The target is a LexA family protein from Hymenobacter.

Target sequence: MDLNRLMLRHPDASFLARAVGESMTGAGIHDGDVLAVDRSMRAQNGDIVVACVEGEYTVKRLEKRPDSAALIAANPAYKPIVVRNADDLRIFGVVVAVLHPLVGEGRRGRELRIKN

Starting minibinder sequence: SKKIEKEIKANIEKLKKLEKEIEKVKKILEKLDPNDKEGRRKAYDKLFKIQENVNKIIKFLQKIGKSPSEDYKILVQLLNKVLEKLLDLIKIQ

The predicted pose of the binder on its target:
Amino acid sequence: MDLNRLMLRHPDASFLARAVGESMTGAGIHDGDVLAVDRSMRAQNGDIVVACVEGEYTVKRLEKRPDSAALIAANPAYKPIVVRNADDLRIFGVVVAVLHPLVGEGRRGRELRIKN
Amino acid sequence: SKKIEKEIKANIEKLKKLEKEIEKVKKILEKLDPNDKEGRRKAYDKLFKIQENVNKIIKFLQKIGKSPSEDYKILVQLLNKVLEKLLDLIKIQ
Repeated sequence: MDLNRLMLRHPDASFLARAVGESMTGAGIHDGDVLAVDRSMRAQNGDIVVACVEGEYTVKRLEKRPDSAALIAANPAYKPIVVRNADDLRIFGVVVAVLHPLVGEGRRGRELRIKN
Repeated sequence: SKKIEKEIKANIEKLKKLEKEIEKVKKILEKLDPNDKEGRRKAYDKLFKIQENVNKIIKFLQKIGKSPSEDYKILVQLLNKVLEKLLDLIKIQ
């Protein structure tokens, strides 16, 4: 995997994390995808963020509300996480890129380990 | 240049130390009670701090560009290995 190329697009602020599960499939984020997370950006309504809520990191869409916030899955099977106290929500950063692992010709070693 | 080669070698050693730090956090994660959310968060915070130091090495690579040096090839290979180890541990739902 050539992860340094992803980091080169966002070198000063990019942090990498692997998405797991299906909560964000409606936003094009699938199990096993690599997230590039920019910590220099201020999160805005509608951004996909990595956030810490009640001691757990998660990736969701941020919905800003007048007196609260919600973390919304891009999958109707998952319920919103509503955060009523600002101290209970920490935005780690904004997801600015997604690397979808594809089975390419230059990646045969990883393909063999996974598919064979 | 001799200065760049010294920096390449120094960053190889930094990555080796970071790899050992990652292994320590991996062992912490393996022993954690599944219900210990705070312990898991602290472990992830450590991994993100390690990634911060890895990013400094990536920035160095961008600055110097490509090199035919054997040590440069070793640095890039180790960098990719360390990044893969971080991604194996930092899994977010």

All structures and binding outcomes described here are computed predictions rather than measurements.

The first trial makes Q93I at the binder's C-terminus, and affinity is predicted to fall sharply. Isoleucine gives up contact with target V20, and its backbone bonds to target Y57 instead of T58 and V59. Binder K37 also loses its salt bridge to target E56, suggesting a disturbance beyond the tail. The starting sequence remains the working design.

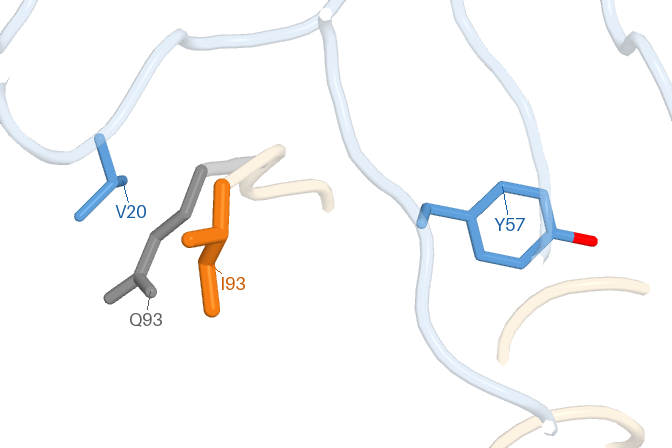
Q93I near target V20 and Y57, with the old side chain gray, the new one orange and target residues blue. These views use one predicted model apiece and draw its polar contacts as dashes; the discussion ignores those that don't recur across predictions.

The D45F/Q51W/E52Y variant, in helix 2, is expected to bind less tightly than the working design. W51 reaches target M7 but drops glutamine's hydrogen bond to the target L16 backbone. Neither F45 nor Y52 finds a lasting partner, whereas D45 bonds to target Y57 and R90, and E52 rests against target F15. Any of these losses could contribute.

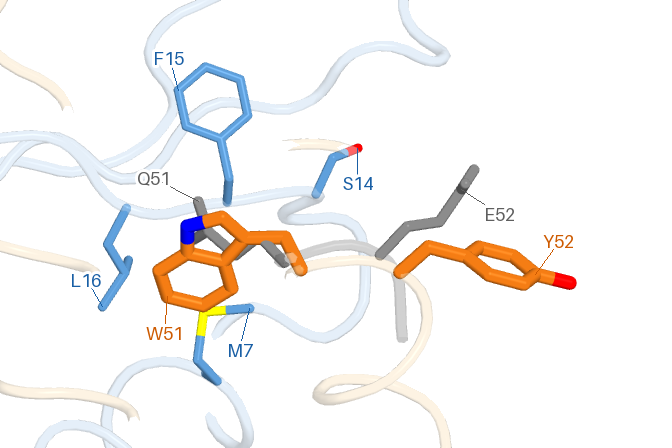
Q51W/E52Y beside target M7, S14, F15 and L16.

Following K91Y, in the binder's strand, the target is predicted to be bound far more weakly. Tyrosine keeps lysine's contact with target V20 and adds target R18, so the contacts do not explain the decline.

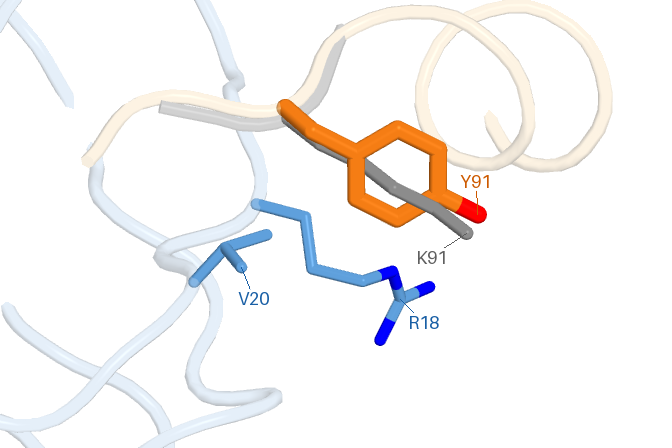
K91Y with target R18 and V20.

Modeled next is I58W/L83T/L87V, which appears to enhance binding. On helix 2, the larger W58 keeps target M7 and extends to N4. On helix 3, the smaller T83 retains target L3 but releases N4, while V87 retains target L16, R18 and V34 but releases L3 and A17. Binder R41 gains target Y57, and binder D88 forms a salt bridge with target R18. Shifting bulk between the helices may improve the fit, and all three changes enter the working design.

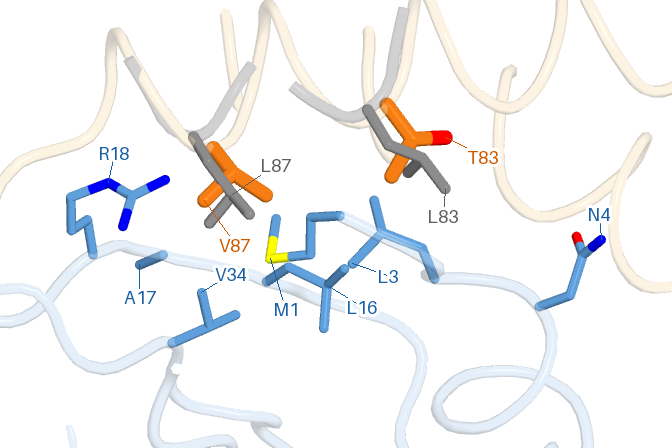
L83T/L87V among target L3, N4, L16, A17, R18 and V34.

With R41Y, in helix 2, affinity is expected to decrease. Like arginine, tyrosine lies against target C52, G55 and Y57, and it adds a hydrogen bond to target R90. However, binder D45 loses its hydrogen bond to target Y57, so the ring may gain its bond at a neighbor's expense.

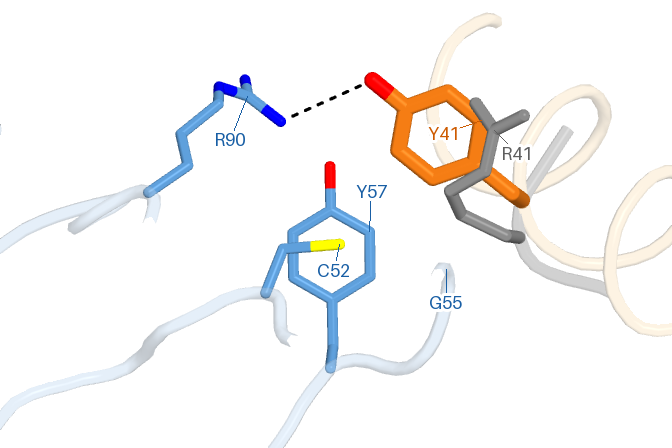
R41Y beside target C52, G55, Y57 and R90.

The N55E/N80K/D88W variant, spanning helices 2 and 3, is expected to bind far less tightly than the working design. E55 and K80 still touch target S14 and N4, respectively, but lack the asparagines' hydrogen bonds. W88 trades the salt bridge to target R18 for packing against R18 and E105, and binder K91 now sits close to that arginine. Lost polar bonds and repulsion between positive charges are both plausible costs.

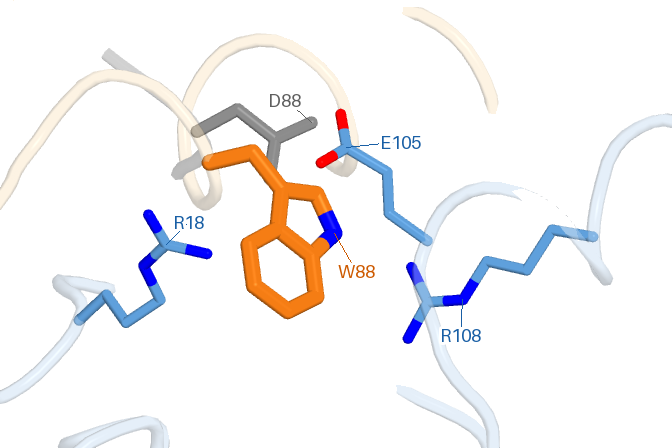
D88W with target R18, E105 and R108.

Following E84I, in helix 3, the target is predicted to be bound about as well as by the working design. Glutamate touches target M1 and L3 and bonds to the M1 backbone, while isoleucine meets target R110 instead. The glutamate's contacts seem replaceable, but the change is not carried forward.

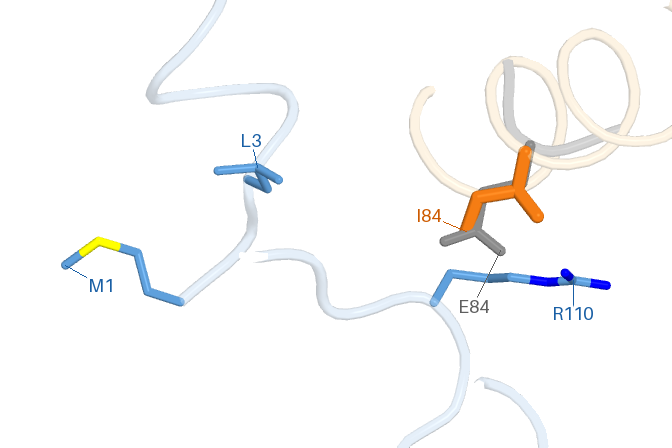
E84I near target M1, L3 and R110.

What is modeled in this trial is D88L, also in helix 3, and it appears to leave binding about the same. The salt bridge disappears, leucine only grazes target R18, and binder V87 loses that arginine too. This charge pair therefore seems to add little overall. The working design keeps D88.

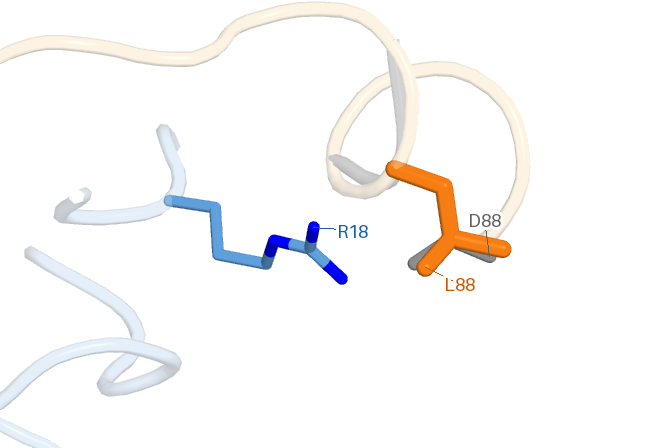
D88L beside target R18.

In the event of Y44K/N80D/Q93I, affinity is predicted to decrease. On helix 2, K44 preserves tyrosine's contact with target Y57, but D80 loses the hydrogen bond to target N4, and I93 again leaves target V20. Q93I is unfavorable alone in the starting design and may contribute here, though its share is unknown.

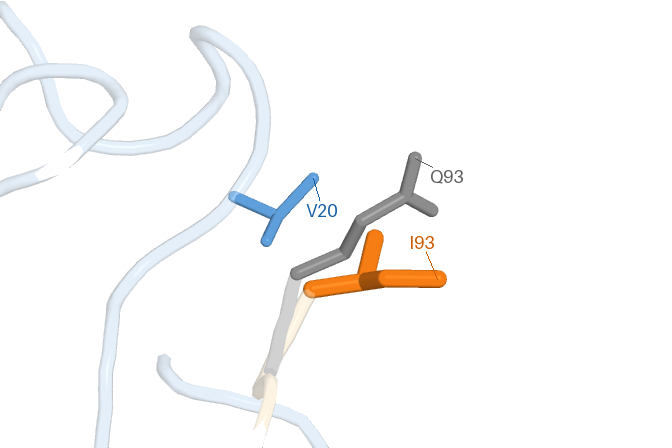
Q93I next to target V20.

The R40Y/Q51H/E52D variant, all in helix 2, is predicted to bind much less tightly. Y40 loses arginine's faint contact with target E56, and the shorter D52 no longer reaches target F15. H51 preserves the hydrogen bond to the target L16 backbone. Binder R41 comes away from target C52, G55 and Y57, suggesting that this end of the helix sits less snugly.

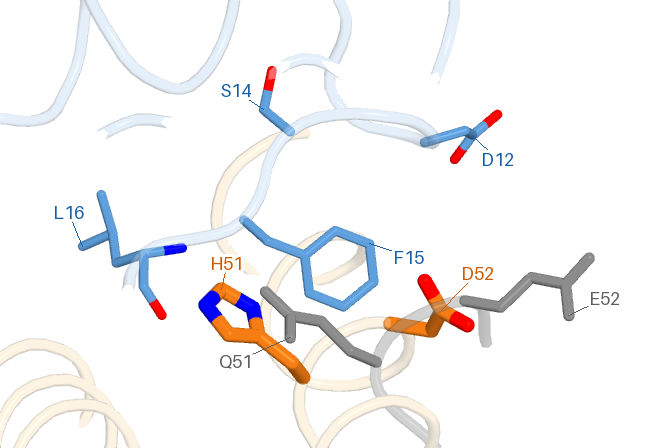
Q51H/E52D with target D12, S14, F15 and L16.

Following Q51N alone, the target is expected to be bound far worse than by the working design. Asparagine offers the same amide on a side chain one carbon shorter. It still touches target F15, but bonds to the backbone of target S14 instead of L16, and binder R41 again loses its packing. Reach appears to matter here as well as the ability to form a hydrogen bond.

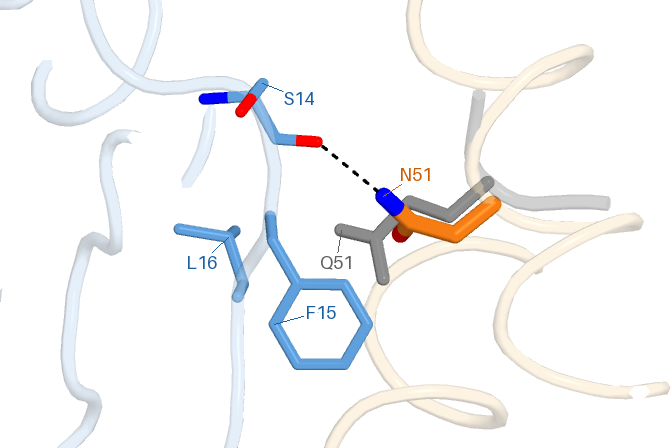
Q51N beside target S14, F15 and L16.

Modeled here is I92Q, in the binder's strand, and it appears to impair binding severely. Isoleucine nestles among target A17, V50, Y57, T58 and V59 while its backbone pairs with target R18 and V20. The variant cannot be placed reliably on the target, so its contacts are unknown. A polar amide is probably a poor match for this largely hydrophobic pocket.

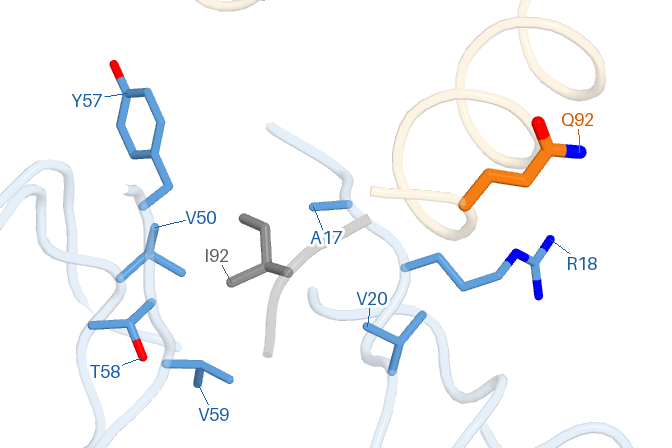
I92Q, laid onto the working design's pose, among target A17, R18, V20, V50, Y57, T58 and V59.

With the reversion W58I, predicted affinity drops steeply. Isoleucine touches target M7 and L8 rather than N4 and M7, and binder Q62 loses target P11. New contacts from binder L79 and T83 to target N4 apparently do not compensate. This isolates tryptophan as valuable alongside T83 and V87, perhaps because its broad ring fills space that those smaller residues leave.

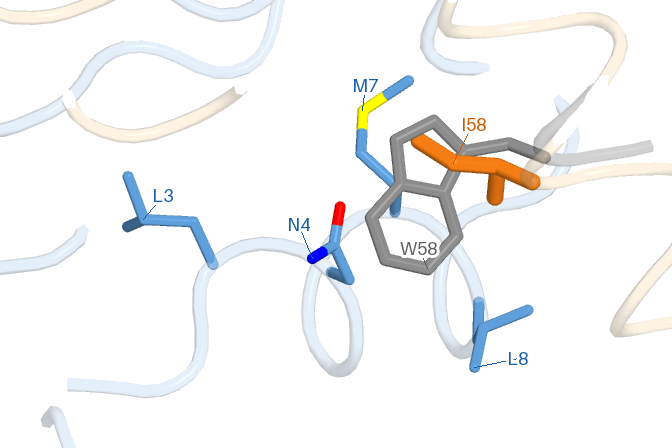
W58I against target L3, N4, M7 and L8.

The E52D/Q62Y/N80F variant is expected to bind less tightly than the working design. D52 keeps target F15 this time, while Y62, further along helix 2, touches target L8 instead of P11. F80 exchanges the hydrogen bond to target N4 for contact with target L112. Binder W58 also loses target N4 and binder T83 loses target L3, suggesting a looser hold on the target's N-terminal helix.

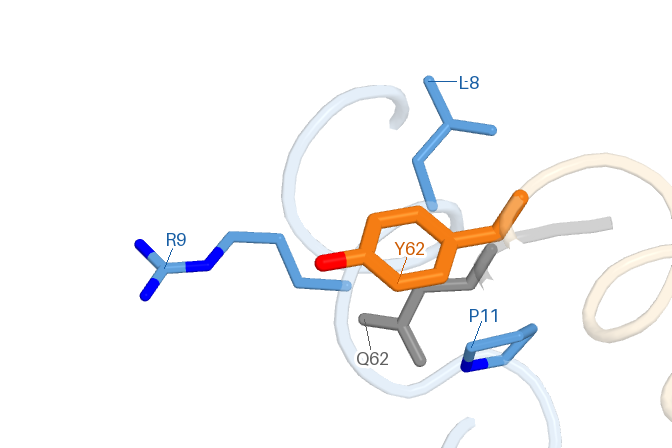
Q62Y near target L8, R9 and P11.

Following D45Y/N55D/D88G, the target is predicted to be bound much more weakly. Y45 loses the hydrogen bond to target Y57, D55 loses the one to the target S14 backbone, and G88 cannot form a salt bridge with target R18. Binder R41 also loses its packing. Given the tolerance of D88L, the missing salt bridge seems an insufficient explanation, although glycine could also destabilize helix 3.

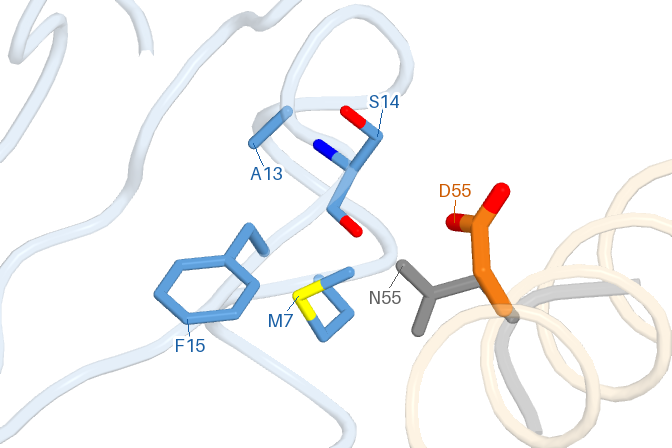
N55D with target M7, A13, S14 and F15.

What is modeled in this case is I90M, in the strand, and it appears to impair binding. Methionine keeps both the contact with target A17 and the backbone pairing with target R18, while binder N80 loses its bond to target N4. The local contacts explain little, but β-branched isoleucine may support the strand better.

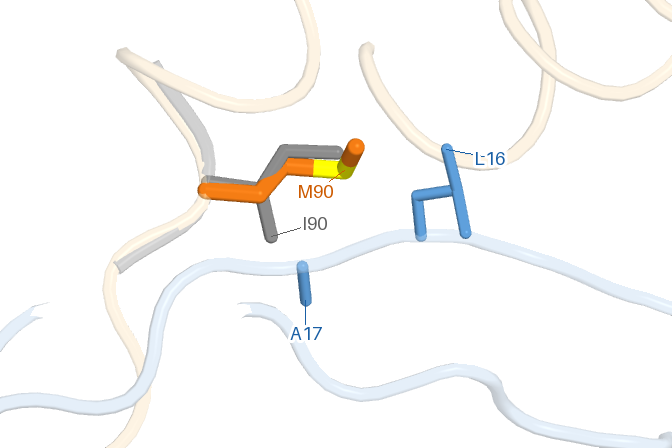
I90M beside target L16 and A17.

In the event of Y44I, in helix 2, affinity is predicted to increase. Both side chains lie against target Y57. Elsewhere, binder I92 loses target A17 and V50, and the binder Q93 backbone loses its bond to target K60, so the contacts do not account for the gain. A compact hydrophobic side chain may simply fit better against the target's ring. I44 joins the working design.

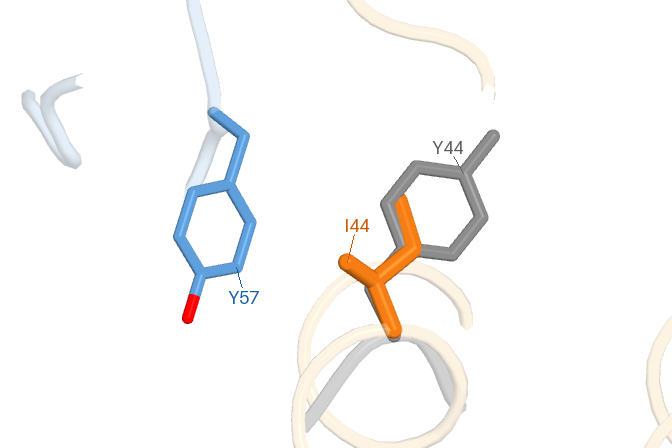
Y44I next to target Y57.

The D45F/Q51L/N80T variant is expected to bind far less tightly than this updated working design. F45 only brushes target Y57, forfeiting the hydrogen bond to it and the salt bridge to target R90. L51 touches target F15 and L16, but its side chain cannot bond to the backbone, and T80 loses the bond to target N4. Nonpolar contact seems a poor substitute for this set of polar interactions, and the changes are not kept.

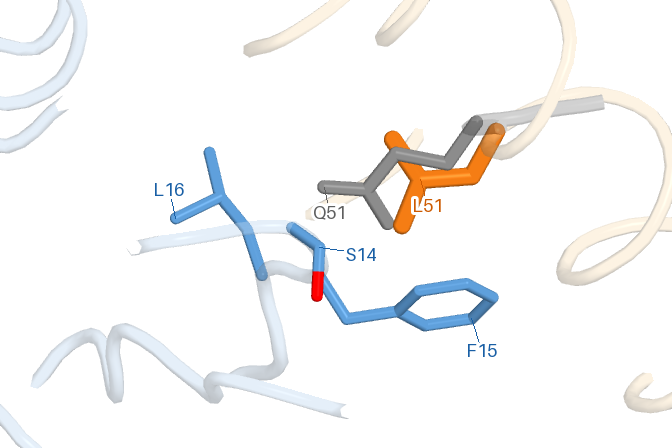
Q51L beside target S14, F15 and L16.

The best design overall carries Y44I/I58W/L83T/L87V. It is predicted to bind better than the starting design, with a confidently modeled interface.

Final sequence: SKKIEKEIKANIEKLKKLEKEIEKVKKILEKLDPNDKEGRRKAIDKLFKIQENVNKIWKFLQKIGKSPSEDYKILVQLLNKVTEKLVDLIKIQ

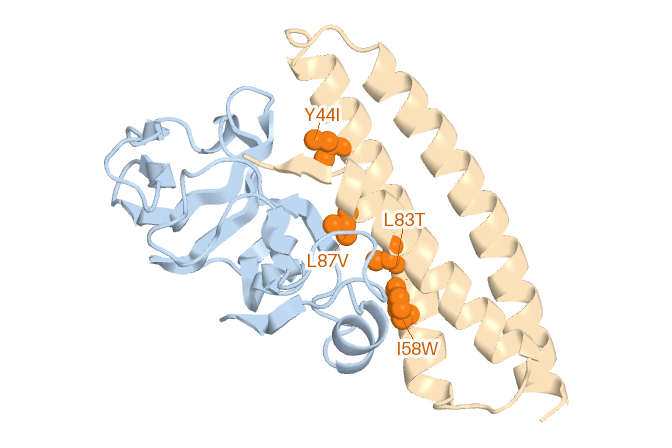
The final complex, with the target pale blue, the binder pale orange and the side chains changed from the start as orange spheres.

The predictions favor a binder whose C-terminal strand and tail pair with the backbone of target R18, V20 and V59. Isoleucine is preferred over methionine at binder position 90, and strongly over glutamine at 92, where the surroundings are hydrophobic. K91Y and Q93I are each costly alone and best avoided.

Along helix 2, they favor compact, hydrophobic I44 against target Y57, and large, aromatic W58 against the target's N-terminal helix. The smaller T83 and V87 on helix 3 accompany W58, but their separate value is untested. Binder position 51 favors glutamine, long enough to bond to the target L16 backbone, and position 41 favors arginine over tyrosine.

Binder D45, N55 and N80 are also worth keeping, facing target Y57 and R90, S14, and N4, respectively, although that evidence comes only from combined changes. Binder positions 84 and 88 each tolerate an aliphatic replacement without benefit. Overall, the predictions discourage trading the polar side chains of helix 2 for bulk, and an added contact alone is a poor guide to better computed affinity.